# Recognition of a TY-Chap N-terminal domain by a nanobody: mutations at the paratope

The target was a TY-Chap N-terminal domain-containing protein from *Nocardia*. Its site posed a mixed chemical problem. The exposed aromatic ring of W57 sat among acidic residues (E34, D55, D56, D82), while a nearby strand surface combined greasy F41, L42 and F49 with polar Q40 and charged K25 and E51. A binder therefore had to cover hydrophobic surface without leaving polar groups unsatisfied.

Every structure and every binding effect described here was inferred by computation; none was observed in an experiment.

Target sequence: MTDWDQFAEGLAQHLATLPTGAVVKIIESDESAEVPRYAQFLQSDTKLFAEVVGDDWLDEDKGAGEAGERLLAEAGWHQPDDAHSGNWWFDSAWPIDSAAYQRLASMVVTGLRDALRVTDLADFYYEAWNGNAGNRKLDLPLLGIPPLD

The binder was a nanobody, numbered sequentially along its chain. Its CDR2 and CDR3 supplied most of the modelled contacts, with F33 of CDR1 joining them on the target's W57. Each round altered the incumbent, the best-ranked design so far.

Starting nanobody: DVQLVESGGGLVQAGGSLRVSCAASGRINSEYFIGWFRQAPGKEREFVAAIHWSARATYYADSVKGRFTISRDSAKNTVYLQMNSLKPEDTAVYYCAAIRKQVFGVDFSEDNVAYWGQGTQVTVSS

Predicted starting complex, target first:
């Protein structure tokens, strides 16, 4: 199983169990960039909100570009707009079944690996917390990447 | 601390153009947008436009979309608001602001403004 397969499987499982108020960020550790490549999630009472960083945030050589934008759109991501901070977005109903979480995780892999051309997850970390519970940290060990210390 | 100094205000006829500038100094980083609010006589101060300090992300109030353009000259640490097709309703004091970035969504309410400039008057005659 590849690192990306492990990541997708773990992400789908973790997204399925997020409490209301949970925020999850999956972030490249790149000290040379002002804004790193990332994906992020917010679990509300009724929806799971998902985003992949849009090109307006990124240095030109790090962005998806025309080809990557086609891949993001074909994977099911909606076009960036002001309401989503210039990010690609997808709103998932909640609750949903395990197949739907697996599809969303696959969409995230397509966004990071294929559209944004992340070659591996070695330089990635996660942040996760519950904004409805005093920003208490959430542990996501199945992702196969480390938390921010 | 962050200091914001506006310039470029003045009097212009309706349909005309004007550019205002905001020179920023101090510790500004990717946690901020730099943007503009305006306050017309007898009105509450309202959001106009913002640009992220480090990235190309820009945002506009509906009332100015298509007419105003915000931009940044990183070498000069200066943010510009190009105002075209000006209307008498655009008459206001324009304030530069440093606005804290949110993790999800955008919130350009005054509650998120960390630093204000002193303002520059823009007057559009009919």
């Amino acid at each position: 199983m590849t690192d990306w397969d492990q990541f997708a499987e773990g992400l789908a499982q973790h997204l399925a169990t997020l409490p209301t108020g949970a925020v999850v960020k999956i972030i490249e550790s790149d000290e040379s960039a002002e804004v790193p490549r990332y994906a992020q999630f917010l679990q509300s009472d009724t929806k799971l909100f998902a985003e992949v960083v849009g090109d307006d945030w990124l240095d030109e050589d790090k962005g998806a570009g025309e080809a990557g934008e086609r891949l993001l759109a074909e994977a099911g991501w909606h076009q960036p707009d002001d309401a989503h901070s210039g990010n690609w977005w997808f709103d998932s109903a909640w609750p949903i079944d395990s197949a739907a979480y697996q599809r969303l995780a696959s969409m995230v892999v397509t966004g990071l690996r294929d559209a944004l051309r992340v070659t591996d997850l070695a330089d990635f970390y996660y942040e996760a917390w519950n904004g409805n519970a005093g920003n208490r940290k959430l542990d996501l060990p199945l992702l196969g990447i480390p938390p921010l210390d | 601390d962050v200091q914001l100094v506006e310039s470029g205000g003045g009097l212009v006829q309706a349909g005309g153009s004007l550019r205002v500038s905001c020179a920023a100094s101090g510790r500004i980083n990717s946690e901020y947008f730099i943007g503009w609010f305006r306050q017309a006589p007898g009105k509450e101060r309202e959001f106009v436009a913002a640009i992220h300090w480090s990235a190309r992300a820009t945002y506009y109030a509906d009332s100015v979309k298509g007419r105003f353009t915000i931009s940044r000259d990183s070498a000069k640490n200066t943010v510009y608001l190009q105002m075209n097709s000006l209307k008498p309703e655009d008459t206001a004091v324009y304030y530069c602001a440093a606005i804290r970035k949110q993790v999800f969504g955008v919130d350009f309410s005054e509650d998120n403004v960390a630093y204000w400039g002193q303002g520059t008057q823009v007057t559009v005659s009919s």

## 1. V103T with V106L

As I see it, V103T with V106L was a predicted gain for binding, and the pair entered the incumbent. Both positions lie in CDR3. Before and after, residue 103 packed on the target's K25 and made a backbone hydrogen bond to Q40. At 106, valine had packed on S85, whereas leucine touched D82 and S85 only lightly. The contacts did not explain the gain, nor could it be assigned to either mutation.

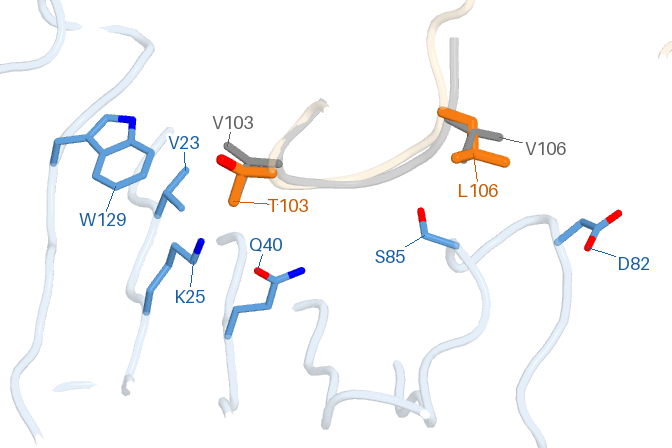
Close-up of V103T and V106L, with the old side chains gray, the new ones orange and target residues V23, K25, Q40, D82, S85 and W129 blue. Dashes in these pictures mark polar contacts in a single prediction; some don't hold up in repeat predictions, and the text doesn't count them.

## 2. A55K

For A55K, the model expected binding to fall, and the incumbent stood. A55, in CDR2, had packed on the target's W57. The lysine variant gave no reliable pose, so its contacts could not be read. Lysine's charge might have been thought to suit the acidic surroundings; its much greater size is a possible reason for the loss.

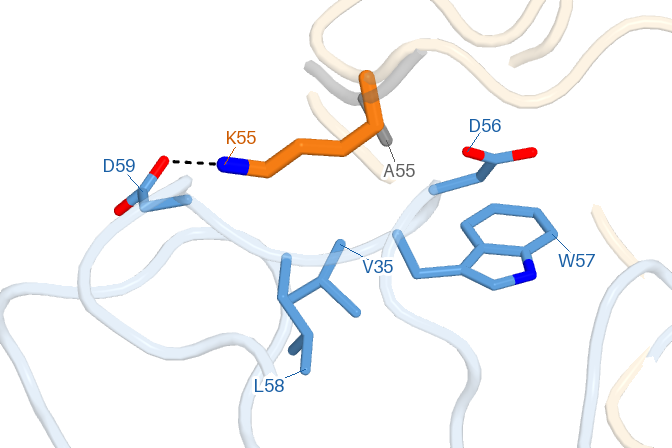
Close-up of A55K with target residues V35, D56, W57, L58 and D59.

## 3. A55Y

Under A55Y, predicted affinity for the target went down by a large margin, and alanine was retained. The mutation put an aromatic ring where a small methyl group had met the target's W57. Again the model settled on no trustworthy pose. Bulk is the likelier inference here too, since tyrosine carries no charge to blame.

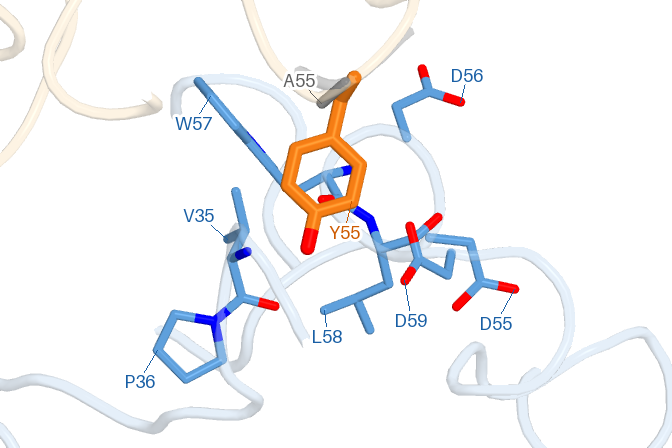
Close-up of A55Y, laid onto the earlier design's pose, with target residues V35, P36, D55, D56, W57, L58 and D59.

## 4. A57P

With A57P, the nanobody was predicted to grip the target much better, and the mutation was carried forward. A57, also in CDR2, had packed on the target's W57; P57 covered both D56 and W57. The hydrogen bond from S54 to E34 disappeared, evidently a tolerable cost. Proline's compact, nonpolar ring probably suited this surface.

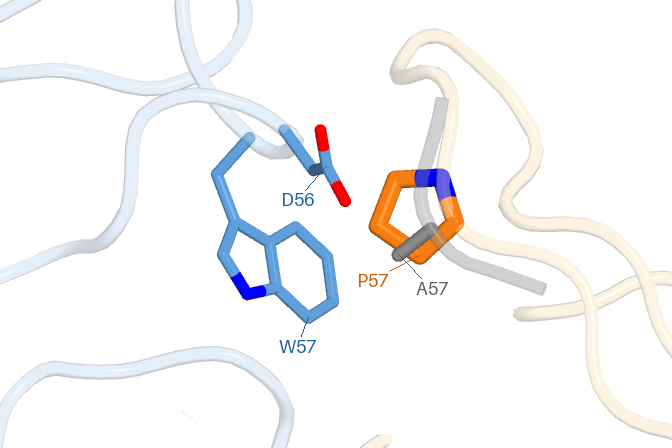
Close-up of A57P with target residues D56 and W57.

## 5. A55R

To my reading, A55R was a predicted loss for binding, and the incumbent was unchanged. This time the new side chain was placed: R55 packed on V35, W57 and L58, hydrogen-bonded to the backbone of W57 and L58, and formed a salt bridge with D59. Elsewhere, S30 lost its hydrogen bond to the backbone of E34, and R56 lost its backbone pairing with D56, although its side chain gained a salt bridge there. The likely inference is that the large arginine won its own contacts at its neighbours' expense.

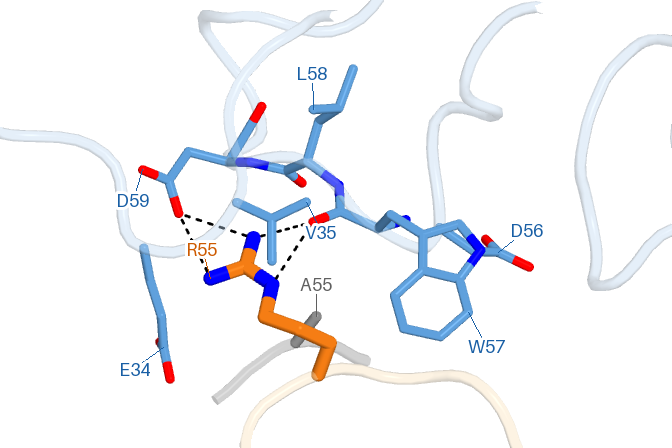
Close-up of A55R with target residues E34, V35, D56, W57, L58 and D59.

## 6. H52L with P57I

For H52L with P57I, the model expected binding to fall a long way, and neither mutation was kept. Both changes were in CDR2. L52 still packed on the target's W57, as H52 had, and I57 still covered D56 and W57. The damage appeared next door: F33 no longer packed on W57, and R56 lost both its backbone pairing with D56 and its side-chain hydrogen bond to the backbone of L58. The round could not say which mutation was responsible.

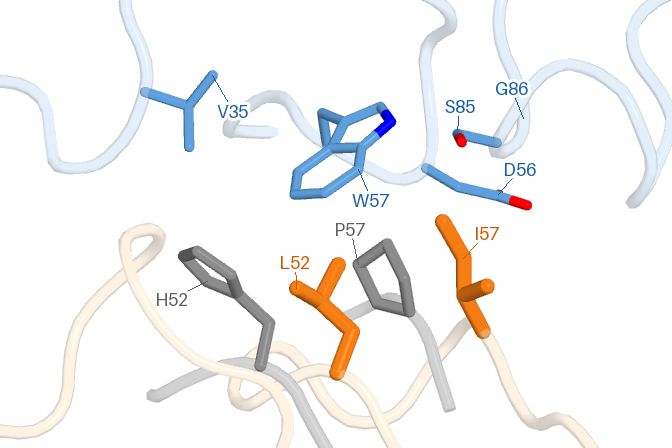
Close-up of H52L and P57I with target residues V35, D56, W57, S85 and G86.

## 7. K101P

Under K101P, predicted affinity dropped heavily, and lysine stayed. K101, in CDR3, had packed its long side chain on the target's W57. Proline, short and uncharged, yielded no dependable pose. Losing that reach and positive charge beside an acidic region may account for the result.

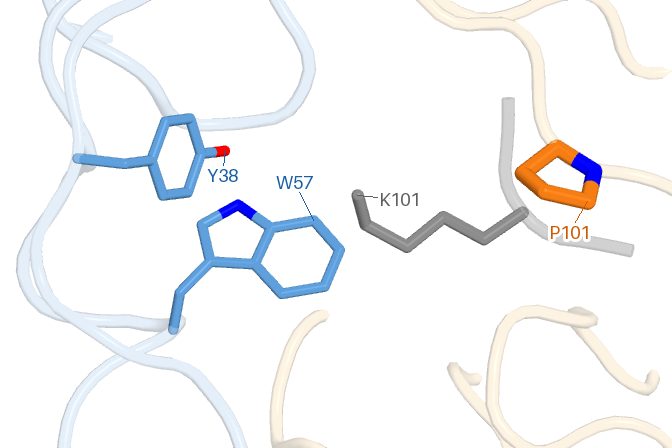
Close-up of K101P with target residues Y38 and W57.

## 8. L106V

With L106V, the nanobody was predicted to hold the target about as well as before, so the incumbent kept its leucine. Either side chain packed on S85. Both are nonpolar and similar in size, which fits the small effect. The result also hinted that V103T had mattered more in the first round, though A57P had since changed the background.

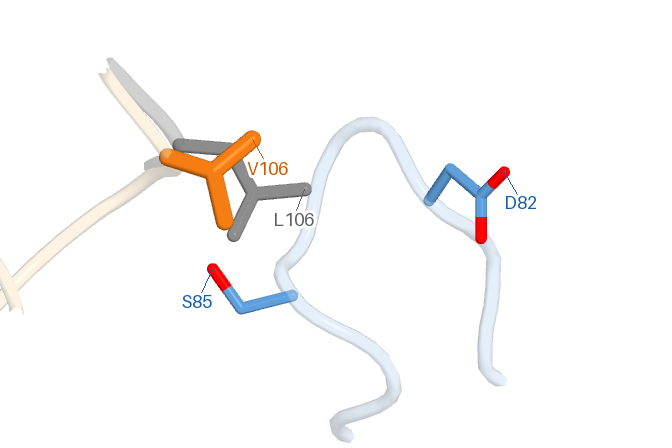
Close-up of L106V with target residues D82 and S85.

## 9. P57W with L106V

In my view, P57W with L106V was a severe predicted loss for binding, and the incumbent remained. The binder's new W57 packed on D56, D82, S85 and G86, abandoning the target's own W57. R56 lost its packing on D56 and its hydrogen bonds to the backbone of D55 and L58. Because L106V alone had made little difference, suspicion fell on P57W, whose large ring was probably too bulky for the place proline had filled.

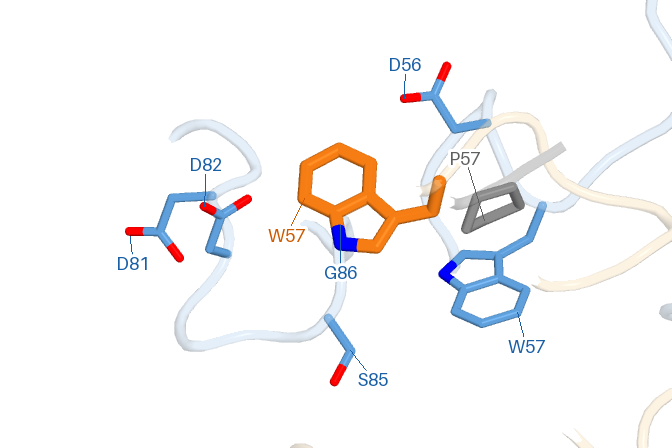
Close-up of P57W with target residues D56, W57, D81, D82, S85 and G86.

## 10. S54T with F104N

For S54T with F104N, the model expected binding to fall steeply, and both original residues were retained. S54, in CDR2, had packed on E34; F104, in CDR3, had covered Q40, F41, L42 and E51. No reliable pose emerged for the double mutant. Polar asparagine is a poor match for a greasy patch, a plausible reason, but the round did not separate it from S54T.

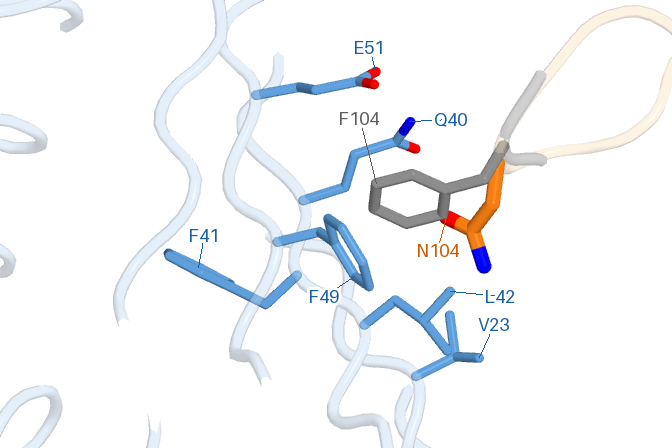
Close-up of F104N, laid onto the earlier design's pose, with target residues V23, Q40, F41, L42, F49 and E51.

## 11. S30H

Under S30H, predicted affinity went down, and serine was kept. In the incumbent, the side chain of S30, in CDR1, hydrogen-bonded to the backbone of E34. H30 made only slight contact with E34 and V35. Loss of that hydrogen bond is the simplest inference.

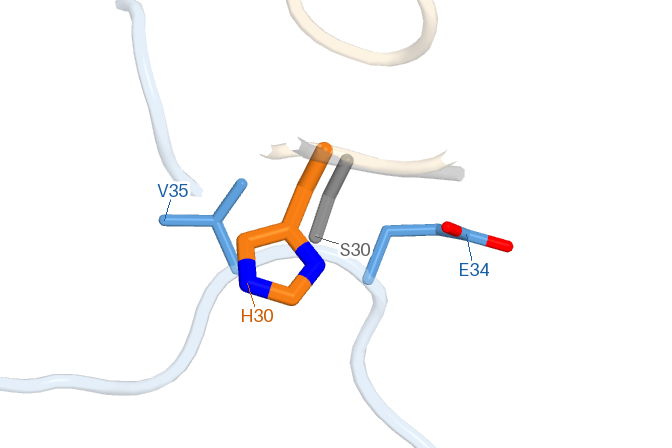
Close-up of S30H with target residues E34 and V35.

## 12. S54V

With S54V, the nanobody was predicted to grip the target better, and valine joined the incumbent. Residue 54 packed on E34 before and after. The serine's earlier hydrogen bond to E34 had already gone with A57P, so none was sacrificed here. The listed contacts did not otherwise explain the gain.

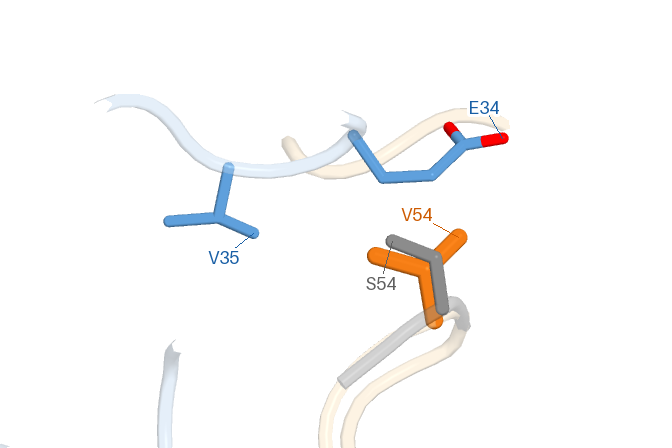
Close-up of S54V with target residues E34 and V35.

## 13. P57Q with L106Q

As I judge it, P57Q with L106Q was a heavy predicted loss for binding, and the incumbent stood. Q57 packed on the target's W57 and paired backbone to backbone with D56, while Q106 scarcely met S85. R56 gained a salt bridge with D56, but F104 lost its packing on F49, G105 lost its backbone hydrogen bond to S85, and K101 came near the like-charged K25. Two polar side chains had replaced nonpolar ones, a likely handicap that could not be divided between them.

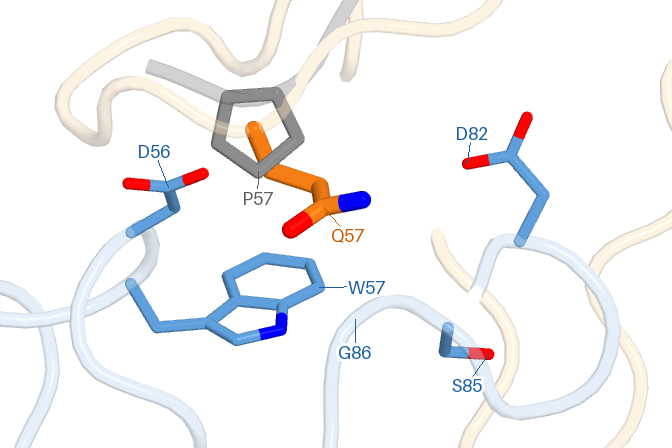
Close-up of P57Q with target residues D56, W57, D82, S85 and G86.

## 14. F33M with G105H

For F33M with G105H, the model expected binding to fall drastically, and neither was adopted. F33 had packed on the target's W57, and G105 had made a backbone hydrogen bond to S85. The variant had no pose firm enough to interpret. Losing an aromatic ring and adding bulk at glycine were both possible causes.

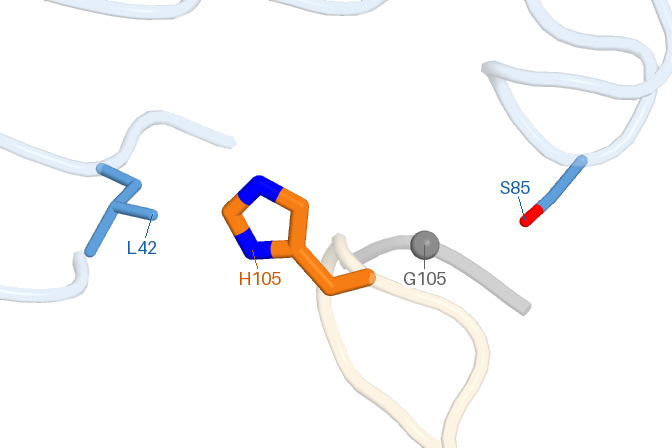
Close-up of G105H with target residues L42 and S85.

## 15. F104W

Under F104W, predicted affinity fell far, and phenylalanine remained. W104 kept every contact of F104, on Q40, F41, L42, F49 and E51, and added A50; T103 also gained packing on W129. Yet G105 lost its backbone hydrogen bond to S85. The larger ring probably disturbed the loop around it, despite its hydrophobic character.

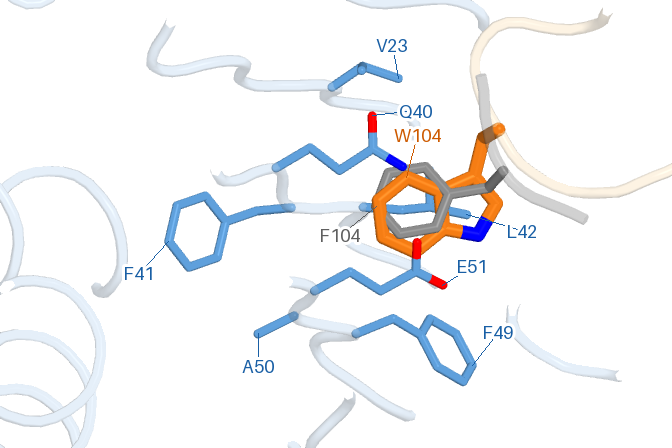
Close-up of F104W with target residues V23, Q40, F41, L42, F49, A50 and E51.

## 16. F33M with P57H

With F33M and P57H, the nanobody was predicted to grip the target worse, and the incumbent was left intact. The whole pose shifted. M33 made no steady contact, while H57 hydrogen-bonded to D56 and D82 and packed on D82, S85 and G86. S30, H52 and V54 gained contacts, but R56 lost its packing on D56 and its hydrogen bonds to the backbone of D55 and L58. These new polar contacts apparently did not repay the losses; the share of each mutation stayed unresolved.

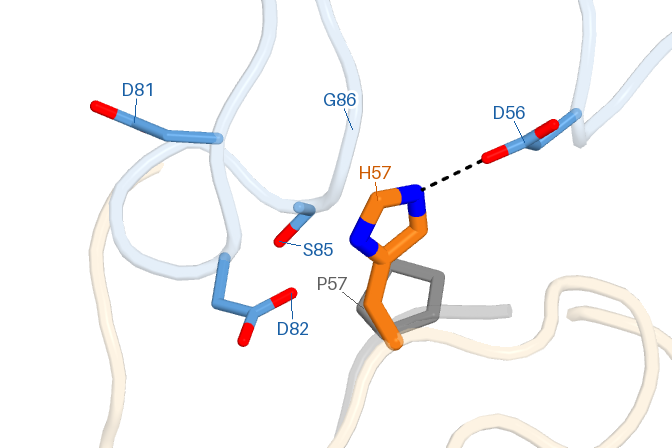
Close-up of P57H, with the old binder laid onto the new pose, and target residues D56, D81, D82, S85 and G86.

## The resulting design

The best design overall was the incumbent from the S54V round, carrying V103T, V106L, A57P and S54V. It was predicted to bind far better than the starting nanobody.

Final nanobody: DVQLVESGGGLVQAGGSLRVSCAASGRINSEYFIGWFRQAPGKEREFVAAIHWVARPTYYADSVKGRFTISRDSAKNTVYLQMNSLKPEDTAVYYCAAIRKQTFGLDFSEDNVAYWGQGTQVTVSS

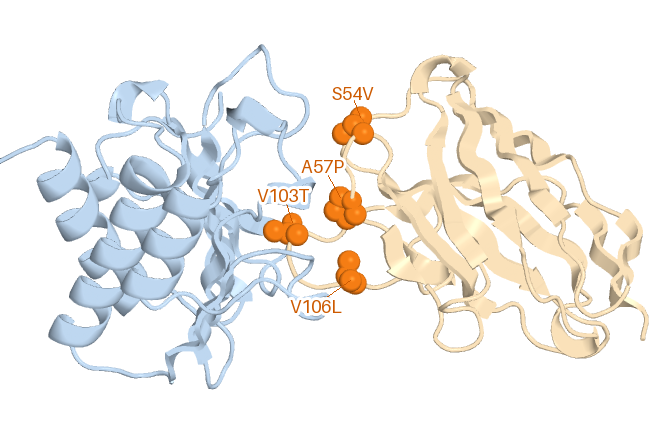
The whole final complex, with the target pale blue, the binder pale orange and the side chains that differ from the start shown as orange spheres.

## What this target wants from a binder

The predictions favored a close-fitting cover over the target's W57, built from F33, H52, A55, P57 and K101. Position 55 wanted a small side chain: lysine, tyrosine and arginine all ranked worse. Position 57 favored compact proline over alanine; isoleucine, tryptophan, glutamine and histidine all accompanied losses, though always beside a second mutation. K101 was best kept over proline. F33 and H52 were also best left alone, but their replacements were never tested singly.

On the strand surface, position 104 favored phenylalanine. Tryptophan was too much by itself, and asparagine failed in company with S54T. G105 appeared worth preserving for its backbone hydrogen bond to S85, although its only replacement came with F33M. Position 106 accepted leucine or valine almost equally, while glutamine appeared only in a losing pair. Threonine at 103 was favored as part of a pair.

Near E34, the predictions favored serine at 30 and valine at 54. R56, never mutated, anchored the D55–L58 stretch, and its contacts were disturbed in several losing rounds. The broad caution was against bulk in tight places and against judging a mutation by its new contacts alone: A55R and F104W both gained some, yet ranked worse.